The site on this Aspergillus ABM domain-containing protein mixes nonpolar side chains with charged and polar groups across helices, strands and loops. A binder has to cover the oily surface without stranding polar groups away from water.

Target sequence: MSSGEFYNIVKLVPKPGKFNEVVEAFKTLSKYVEANEPKTQIYYAVQPYNTEELVIVEKYTDTENLKAHASTPEFKAFSKAIGPCLAQPPQMQRGGFVAGFAGRSKL

Starting nanobody: QVQLVESGGGLVQPGGSLRLSCAASGFTEDELFTNVMGWFRQAPGQGLEAVAAISIFFGLTYYADSVKGRFTISRDNSKNTLYLQMNSLRAEDTAVYYCAAGSSKNFLTGSGVDYWGQGTLVTVSS

Predicted complex (target, then binder):
């Protein structure tokens, strides 16, 4: 809780017929983040089964990391692209690590 | 404490315009990333209706079908002030307008709203 690291969980709910367009926008942004934002530790999306919803899991090193990410032309392009596609505002939660693992450790 | 204070309501003729303002204070930095702000209205004898909303972090806007093309929601981050520009007003727009803020989940239904303003009356009448 005192490490400065935090998670965002973002749920996007596209309009009917717009899910794939939102997915493609996210693919473009996530490639940029992976290549250019090494402080961002987790950045992926999943589709819960039997939904047309996208759930994004993000982990940042601190709020400066998030602010830098949010200021990029690539994030702004993503936001502009998905805006007409969404049925409701992005659902966002922010939290700290509690327990568990991501991926199998080599040790 | 989060406080929301509306202003700009009043009497206007059909076809006229009004601009509502909502001065906001007391958001934590985390709330600025996670919250939605918006406007709800309640006409006499009617239930509460979401009018427009804006995602603070994404800057994305949402409108009720009844106001699309006539109303514009915006936010001035430097002043923490939310606006609703209402053009081409109709008698049916007569209501008390409330500024609201809260979590994005179920915000548009009203159940996700954590903070309400006191309301400002808009009357559209000839």
């Amino acid at each position: 809780m005192s490490s400065g690291e935090f998670y965002n969980i973002v749920k996007l709910v596209p309009k009917p017929g717009k899910f794939n367009e939102v997915v493609e926008a996210f693919k473009t942004l996530s490639k940029y983040v992976e290549a250019n934002e090494p402080k961002t530790q987790i950045y992926y999306a999943v589709q819960p089964y039997n939904t047309e919803e996208l759930v994004i899991v993000e982990k940042y090193t601190d709020t400066e990391n998030l602010k830098a990410h949010a200021s990029t032309p690539e994030f702004k392009a993503f936001s502009k692209a998905i805006g007409p596609c969404l049925a409701q505002p992005p659902q966002m939660q922010r939290g700290g690590f509690v327990a568990g693992f991501a991926g199998r450790s080599k040790l | 404490q989060v406080q929301l204070v509306e202003s700009g309501g009043g009497l206007v003729q059909p076809g006229g315009s009004l601009r509502l303002s909502c001065a906001a204070s007391g958001f934590t930095e985390d709330e600025l990333f996670t919250n939605v702000m918006g406007w709800f209205r309640q006409a006499p004898g009617q239930g509460l209706e979401a009018v427009a909303a804006i995602s603070i972090f994404f800057g994305l806007t949402y409108y009720a079908d009844s106001v699309k093309g006539r109303f514009t929601i915006s936010r001035d981050n430097s002043k923490n002030t939310l606006y609703l520009q209402m053009n081409s007003l109709r008698a049916e727009d007569t209501a008390v307008y409330y500024c609201a803020a809260g979590s994005s989940k179920n915000f548009l239904t009203g159940s996700g709203v954590d903070y309400w303003g006191q309301g400002t009356l808009v009357t559209v009448s000839s």

All structures and binding effects described here are computed predictions rather than measurements. Residues are numbered sequentially along each chain, not by an antibody scheme. Each step edits the template, the best binder so far, in its binding loops, CDR1 to CDR3.

## Step 1

Problem: What does the CDR1 charge reversal E29R do?

Solution: It ranks about the same, so the template stays. The glutamate only grazes target K67 and R94, and the arginine finds no lasting partner, so little appears to be at stake.

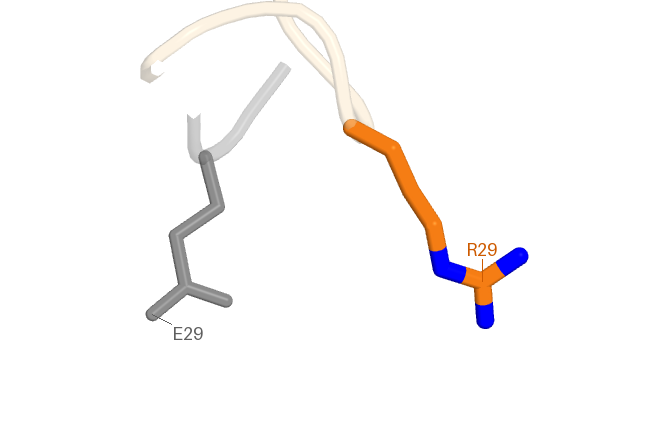
E29R, with the old binder overlaid on the new pose and no target residue near enough to draw; close-ups show old side chains gray, new ones orange and target residues blue. Only one of the repeated predictions is pictured each time, with dashes for its possible hydrogen bonds; some don't hold up in repeat predictions, and the text doesn't count them.

## Step 2

Problem: How do L60K in CDR2 and K105Y in CDR3 fare together?

Solution: The pair scores far below the template. Originally L60 rests against target S79, G83 and P90, and K105 against target Q91; the variant cannot be placed reliably. Burying a charge at position 60 may be costly, but neither edit is isolated.

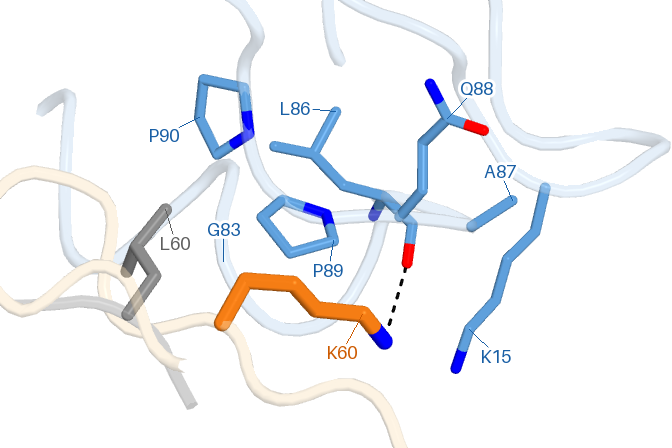
L60K with target K15, G83 and L86 through P90.

## Step 3

Problem: What follows from F33K in CDR1 with Y62D in CDR2?

Solution: The variant is a poorer predicted binder. In the template, F33 touches target L66, and Y62 lies against target Q88 and P89. Trading both rings for charges plausibly sacrifices this packing, though the new pose is uncertain.

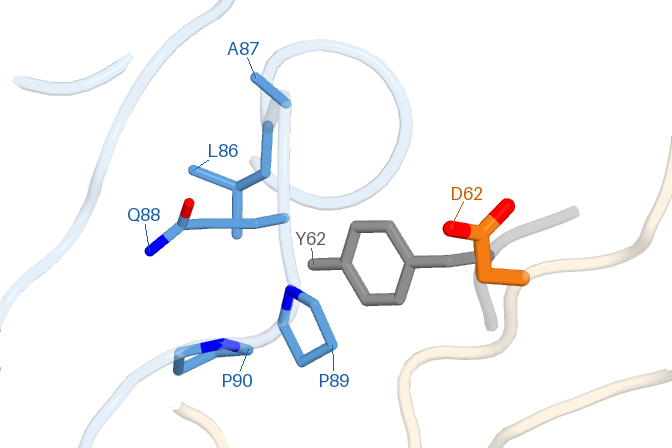
Y62D beside target L86 through P90.

## Step 4

Problem: How does F58E in CDR2 with V113I in CDR3 compare?

Solution: It ranks far worse, without a dependable pose. F58 sits among target V10, F75, P90 and M92, whereas V113 has no stable contact. A carboxylate in that nonpolar hollow is the likelier cause.

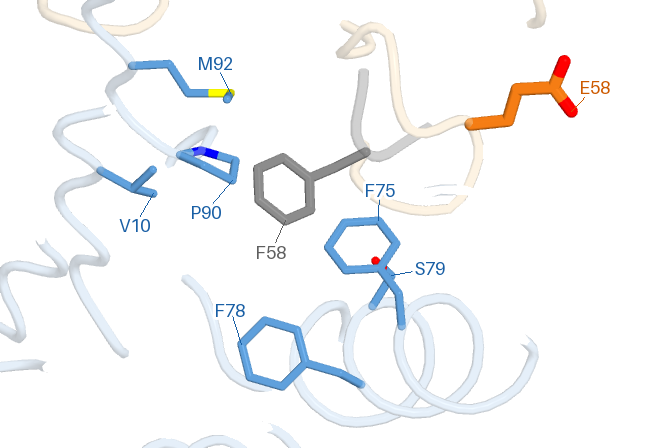
F58E, overlaid on the earlier pose, among target V10, F75, P90 and M92.

## Step 5

Problem: What happens with two nonpolar swaps, F58L and CDR3's L108M?

Solution: The calculation strongly disfavors them. The edits alter both the residue in the hollow and one touching target P89, and no trustworthy pose emerges. Staying nonpolar seems insufficient, although either edit could be responsible.

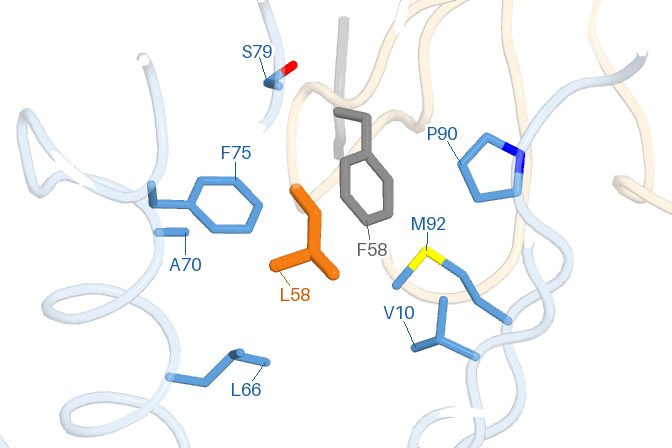
F58L among target V10, L66, F75 and M92.

## Step 6

Problem: What is the effect of T34N in CDR1?

Solution: Predicted binding is essentially unchanged, and the starting design remains the template. Threonine skims target M92 and Q93, while asparagine skims target N8, M92 and R94. Binder E29 gains contact with target K67, without evident benefit.

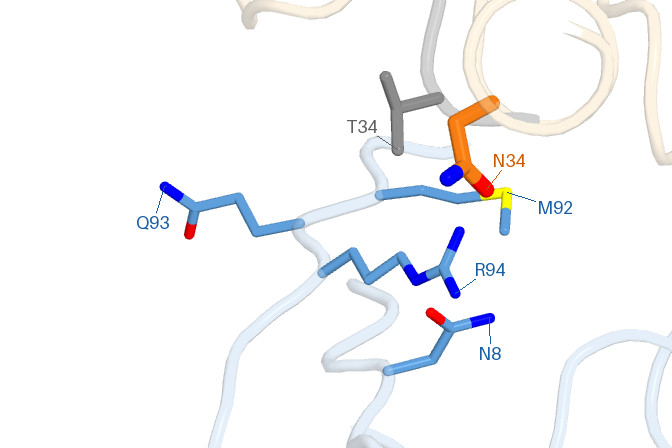
T34N near target N8, M92, Q93 and R94.

## Step 7

Problem: Where does F107W, which enlarges a CDR3 ring, rank?

Solution: It ranks better and becomes the template. Neither ring touches the target steadily. Elsewhere, E29 gains packing against target K67, while V36 loses target P89 and F58 loses target M92. These contacts do not explain the gain.

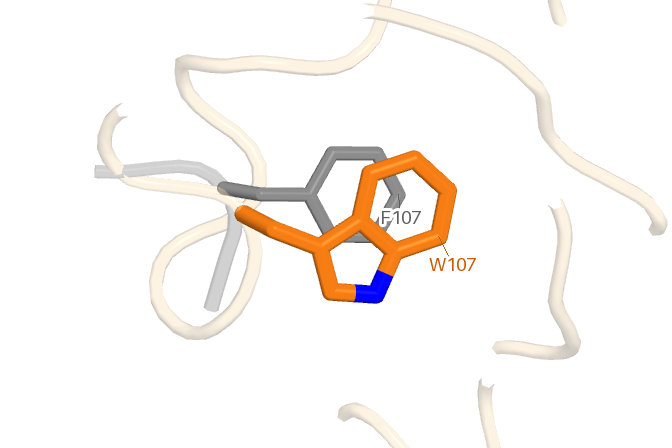
F107W, with no target residue close enough to draw.

## Step 8

Problem: What does S103R, adding a charge to CDR3, do?

Solution: The variant is expected to be a weaker binder. Neither serine nor arginine holds a target contact, so the cause is unclear.

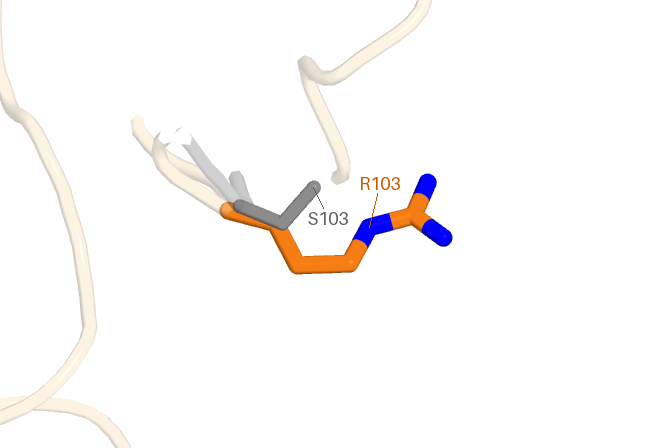
S103R, with no target residue within drawing range.

## Step 9

Problem: What if L60M accompanies S103R?

Solution: The pair scores below the template. The pose shifts, position 60 trades target G83 for S79 and P90, and binder E29 loses its salt bridge to target K67. R103 still has no steady partner. Because S103R is disfavored alone, methionine's share is unknown.

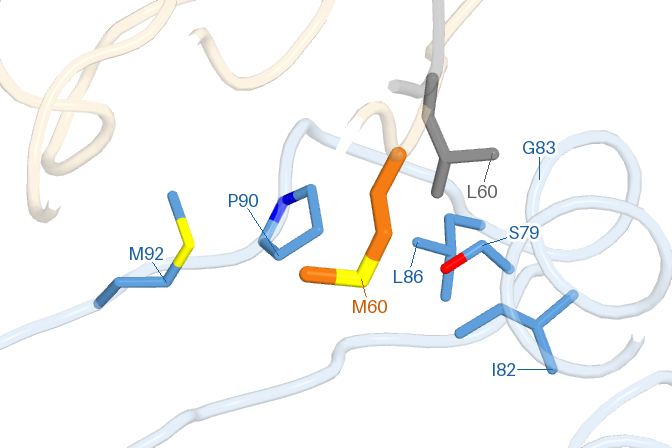
L60M with target S79, G83 and P90.

## Step 10

Problem: How do the CDR2 edits F57L and L60M fare?

Solution: They give a poorer predicted binder. F57 touches target L66, A70, F75 and M92, of which leucine keeps only L66. In the shifted pose, M60 meets target F75 and P90, and E29 again loses its salt bridge. Reduced packing at 57 may contribute, but is not isolated.

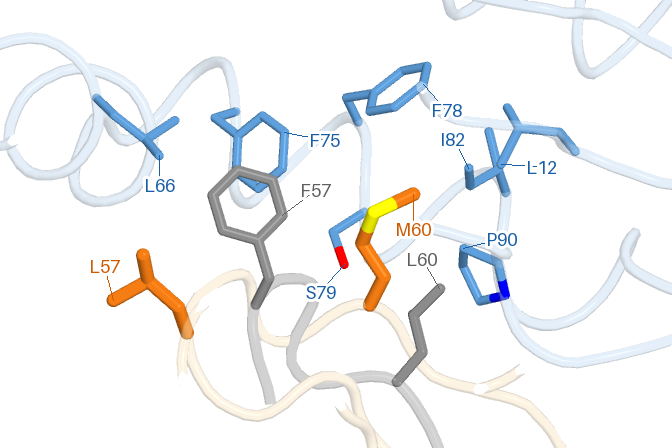
F57L and L60M with target L66, F75, F78 and P90.

## Step 11

Problem: What results from D30L in CDR1 with L60N?

Solution: The variant ranks worse. D30 only brushes target T63 and R94, whereas L30 settles against target F6 and R94. N60 replaces packing against target G83 with a hydrogen bond to the target's S79 backbone, which may not repay the cost of taking an amide out of water.

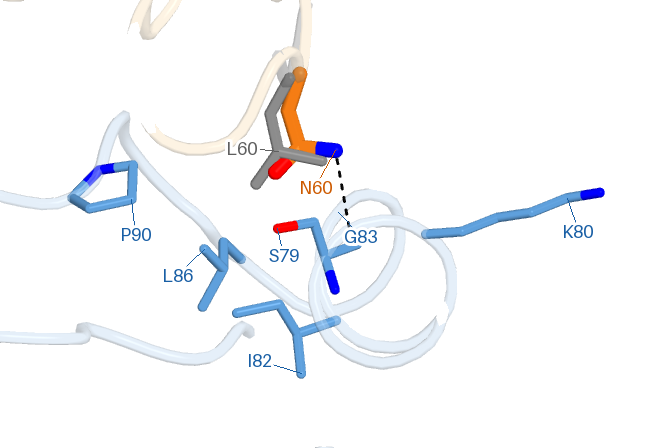
L60N near target S79, G83 and P90.

## Step 12

Problem: How does F33R fare on its own?

Solution: It is disfavored by the calculation. In this template F33 leans on target K67, while arginine keeps no steady contact. A positive side chain probably suits the neighborhood of target K67 and R94 less well than a ring does.

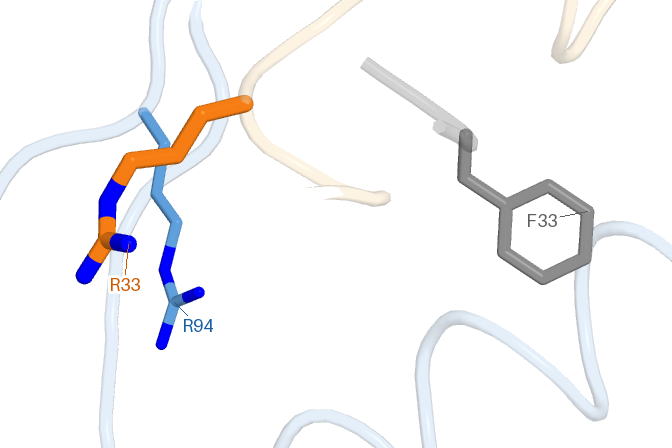
F33R near target R94, with the old binder overlaid on the new pose.

## Step 13

Problem: What do D30E and L60T do together?

Solution: They score below the template, which still carries only F107W. The longer E30 reaches target R94, and T60 touches target S79 as well as G83, while E29 loses packing against target K67. The contacts offer no clear explanation.

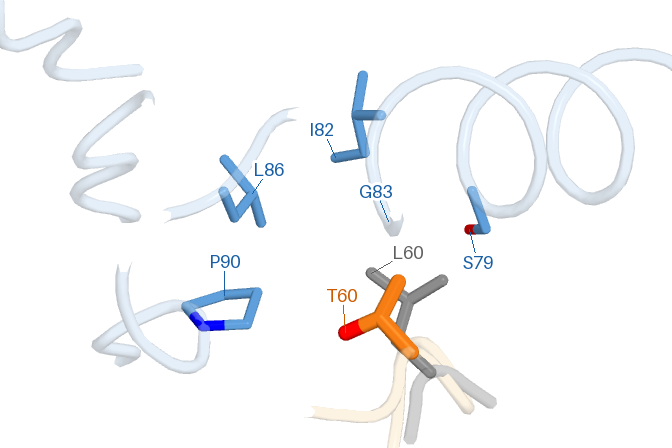
L60T beside target S79, G83 and P90.

## Step 14

Problem: How does D30N with F58V compare?

Solution: The variant is expected to be a stronger binder, and both edits join the template. The pose shifts: F58 touches target V10, F75 and P90, whereas V58 meets target L66, A70, F75 and M92. N30 has no lasting contact, and binder F33 moves from target K67 to T63 and R94. Compact valine may permit a different seating, though the credit belongs to the pair.

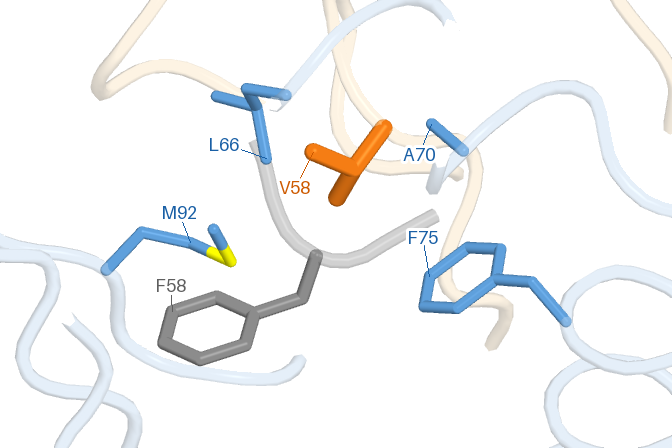
F58V among target L66, A70, F75 and M92, with the old binder overlaid on the new pose.

## Step 15

Problem: What follows from N30D with L60M?

Solution: The pair ranks far worse. Position 30 lacks a steady partner either way. L60 now nestles among target F75, F78, S79 and P90; methionine loses F78 and S79 and picks up I82. The backbones of binder G59 and T61 lose their hydrogen bonds to target S79, suggesting that the longer side chain unseats CDR2.

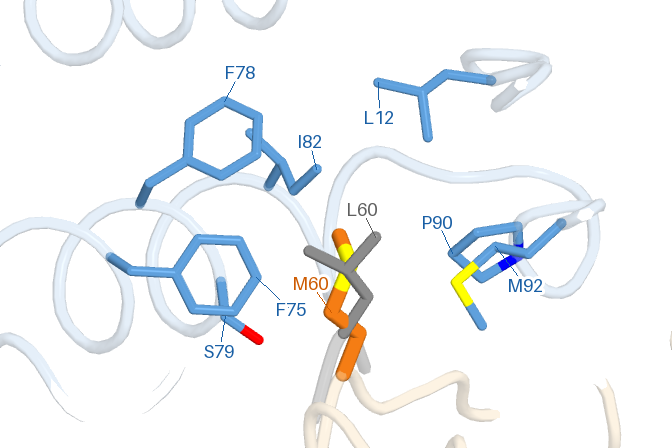
L60M among target F75, F78, S79, I82 and P90.

## Step 16

Problem: What does the enlargement V58W do?

Solution: It yields a poorer predicted binder. Tryptophan keeps target F75 and M92, gives up L66 and A70, and adds F78, S79 and P90, with a backbone hydrogen bond to S79. The pose shifts, parting binder A53 from target P89 and F57 from target K67. The bulk may disturb the fit that valine allows.

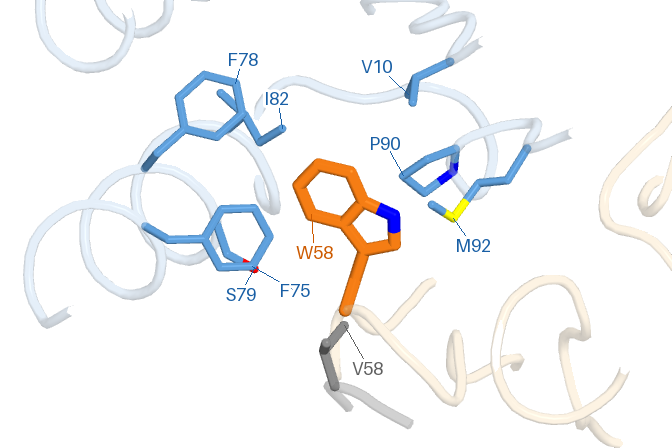
V58W with target F75, F78, S79, P90 and M92, the old binder overlaid on the new pose.

## Step 17

Problem: What follows from N30D with F57L?

Solution: The pair scores above the template and is kept. Unlike N30, D30 forms a salt bridge with target R94, and binder E29 gains one too. L57 retains target K67 but gives up T63 and L66, while binder F33 gains target F6. Charge pairing may outweigh the lost packing. Each edit also appears in a disfavored pair with L60M, so context seems to matter.

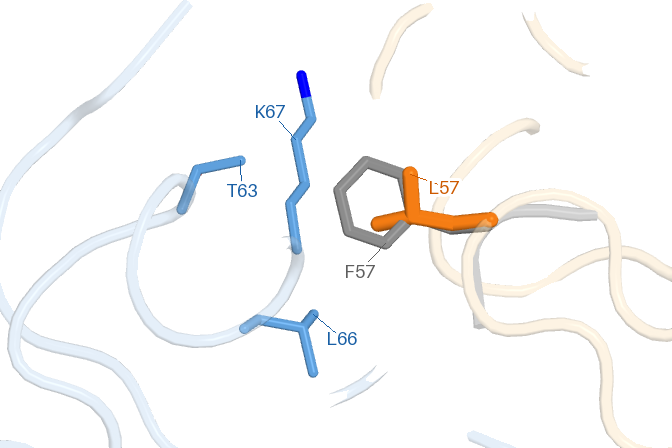
F57L beside target T63, L66 and K67.

## The resulting design

The best design carries F57L, F58V and F107W, with position 30 back to aspartate. It ranks far better than the start, and its interface is predicted with moderate confidence.

Final sequence: QVQLVESGGGLVQPGGSLRLSCAASGFTEDELFTNVMGWFRQAPGQGLEAVAAISILVGLTYYADSVKGRFTISRDNSKNTLYLQMNSLRAEDTAVYYCAAGSSKNWLTGSGVDYWGQGTLVTVSS

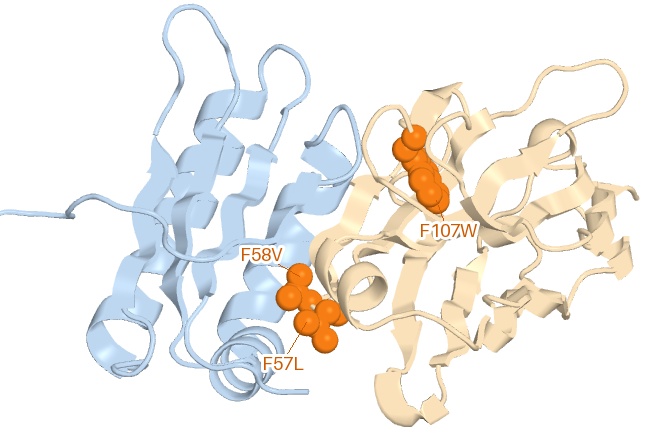
The final complex, with the target pale blue, the binder pale orange and side chains that differ from the start as orange spheres.

## What this target wants

The predictions favor a nonpolar CDR2 core: valine at 58 against target L66, A70, F75 and M92, and leucine at 60 against target F75, F78, S79 and P90. Around it, binder G59 and T61 hydrogen-bond to target S79, L57 touches target K67, and Y62 covers the target's L86 to P89 loop.

In CDR1, they favor an aromatic F33 and acidic side chains at 29 and 30 facing target R94. In CDR3, they favor serine over arginine at 103 and tryptophan at 107, which touches target P89 in the final model.

They disfavor arginine at 33 and tryptophan in place of V58. Every variant that replaces L60 or puts a charge at 58 or 62 also ranks worse, although each carries a second edit. Shape appears to matter alongside polarity, since even nonpolar swaps in the core can accompany much weaker predicted binding.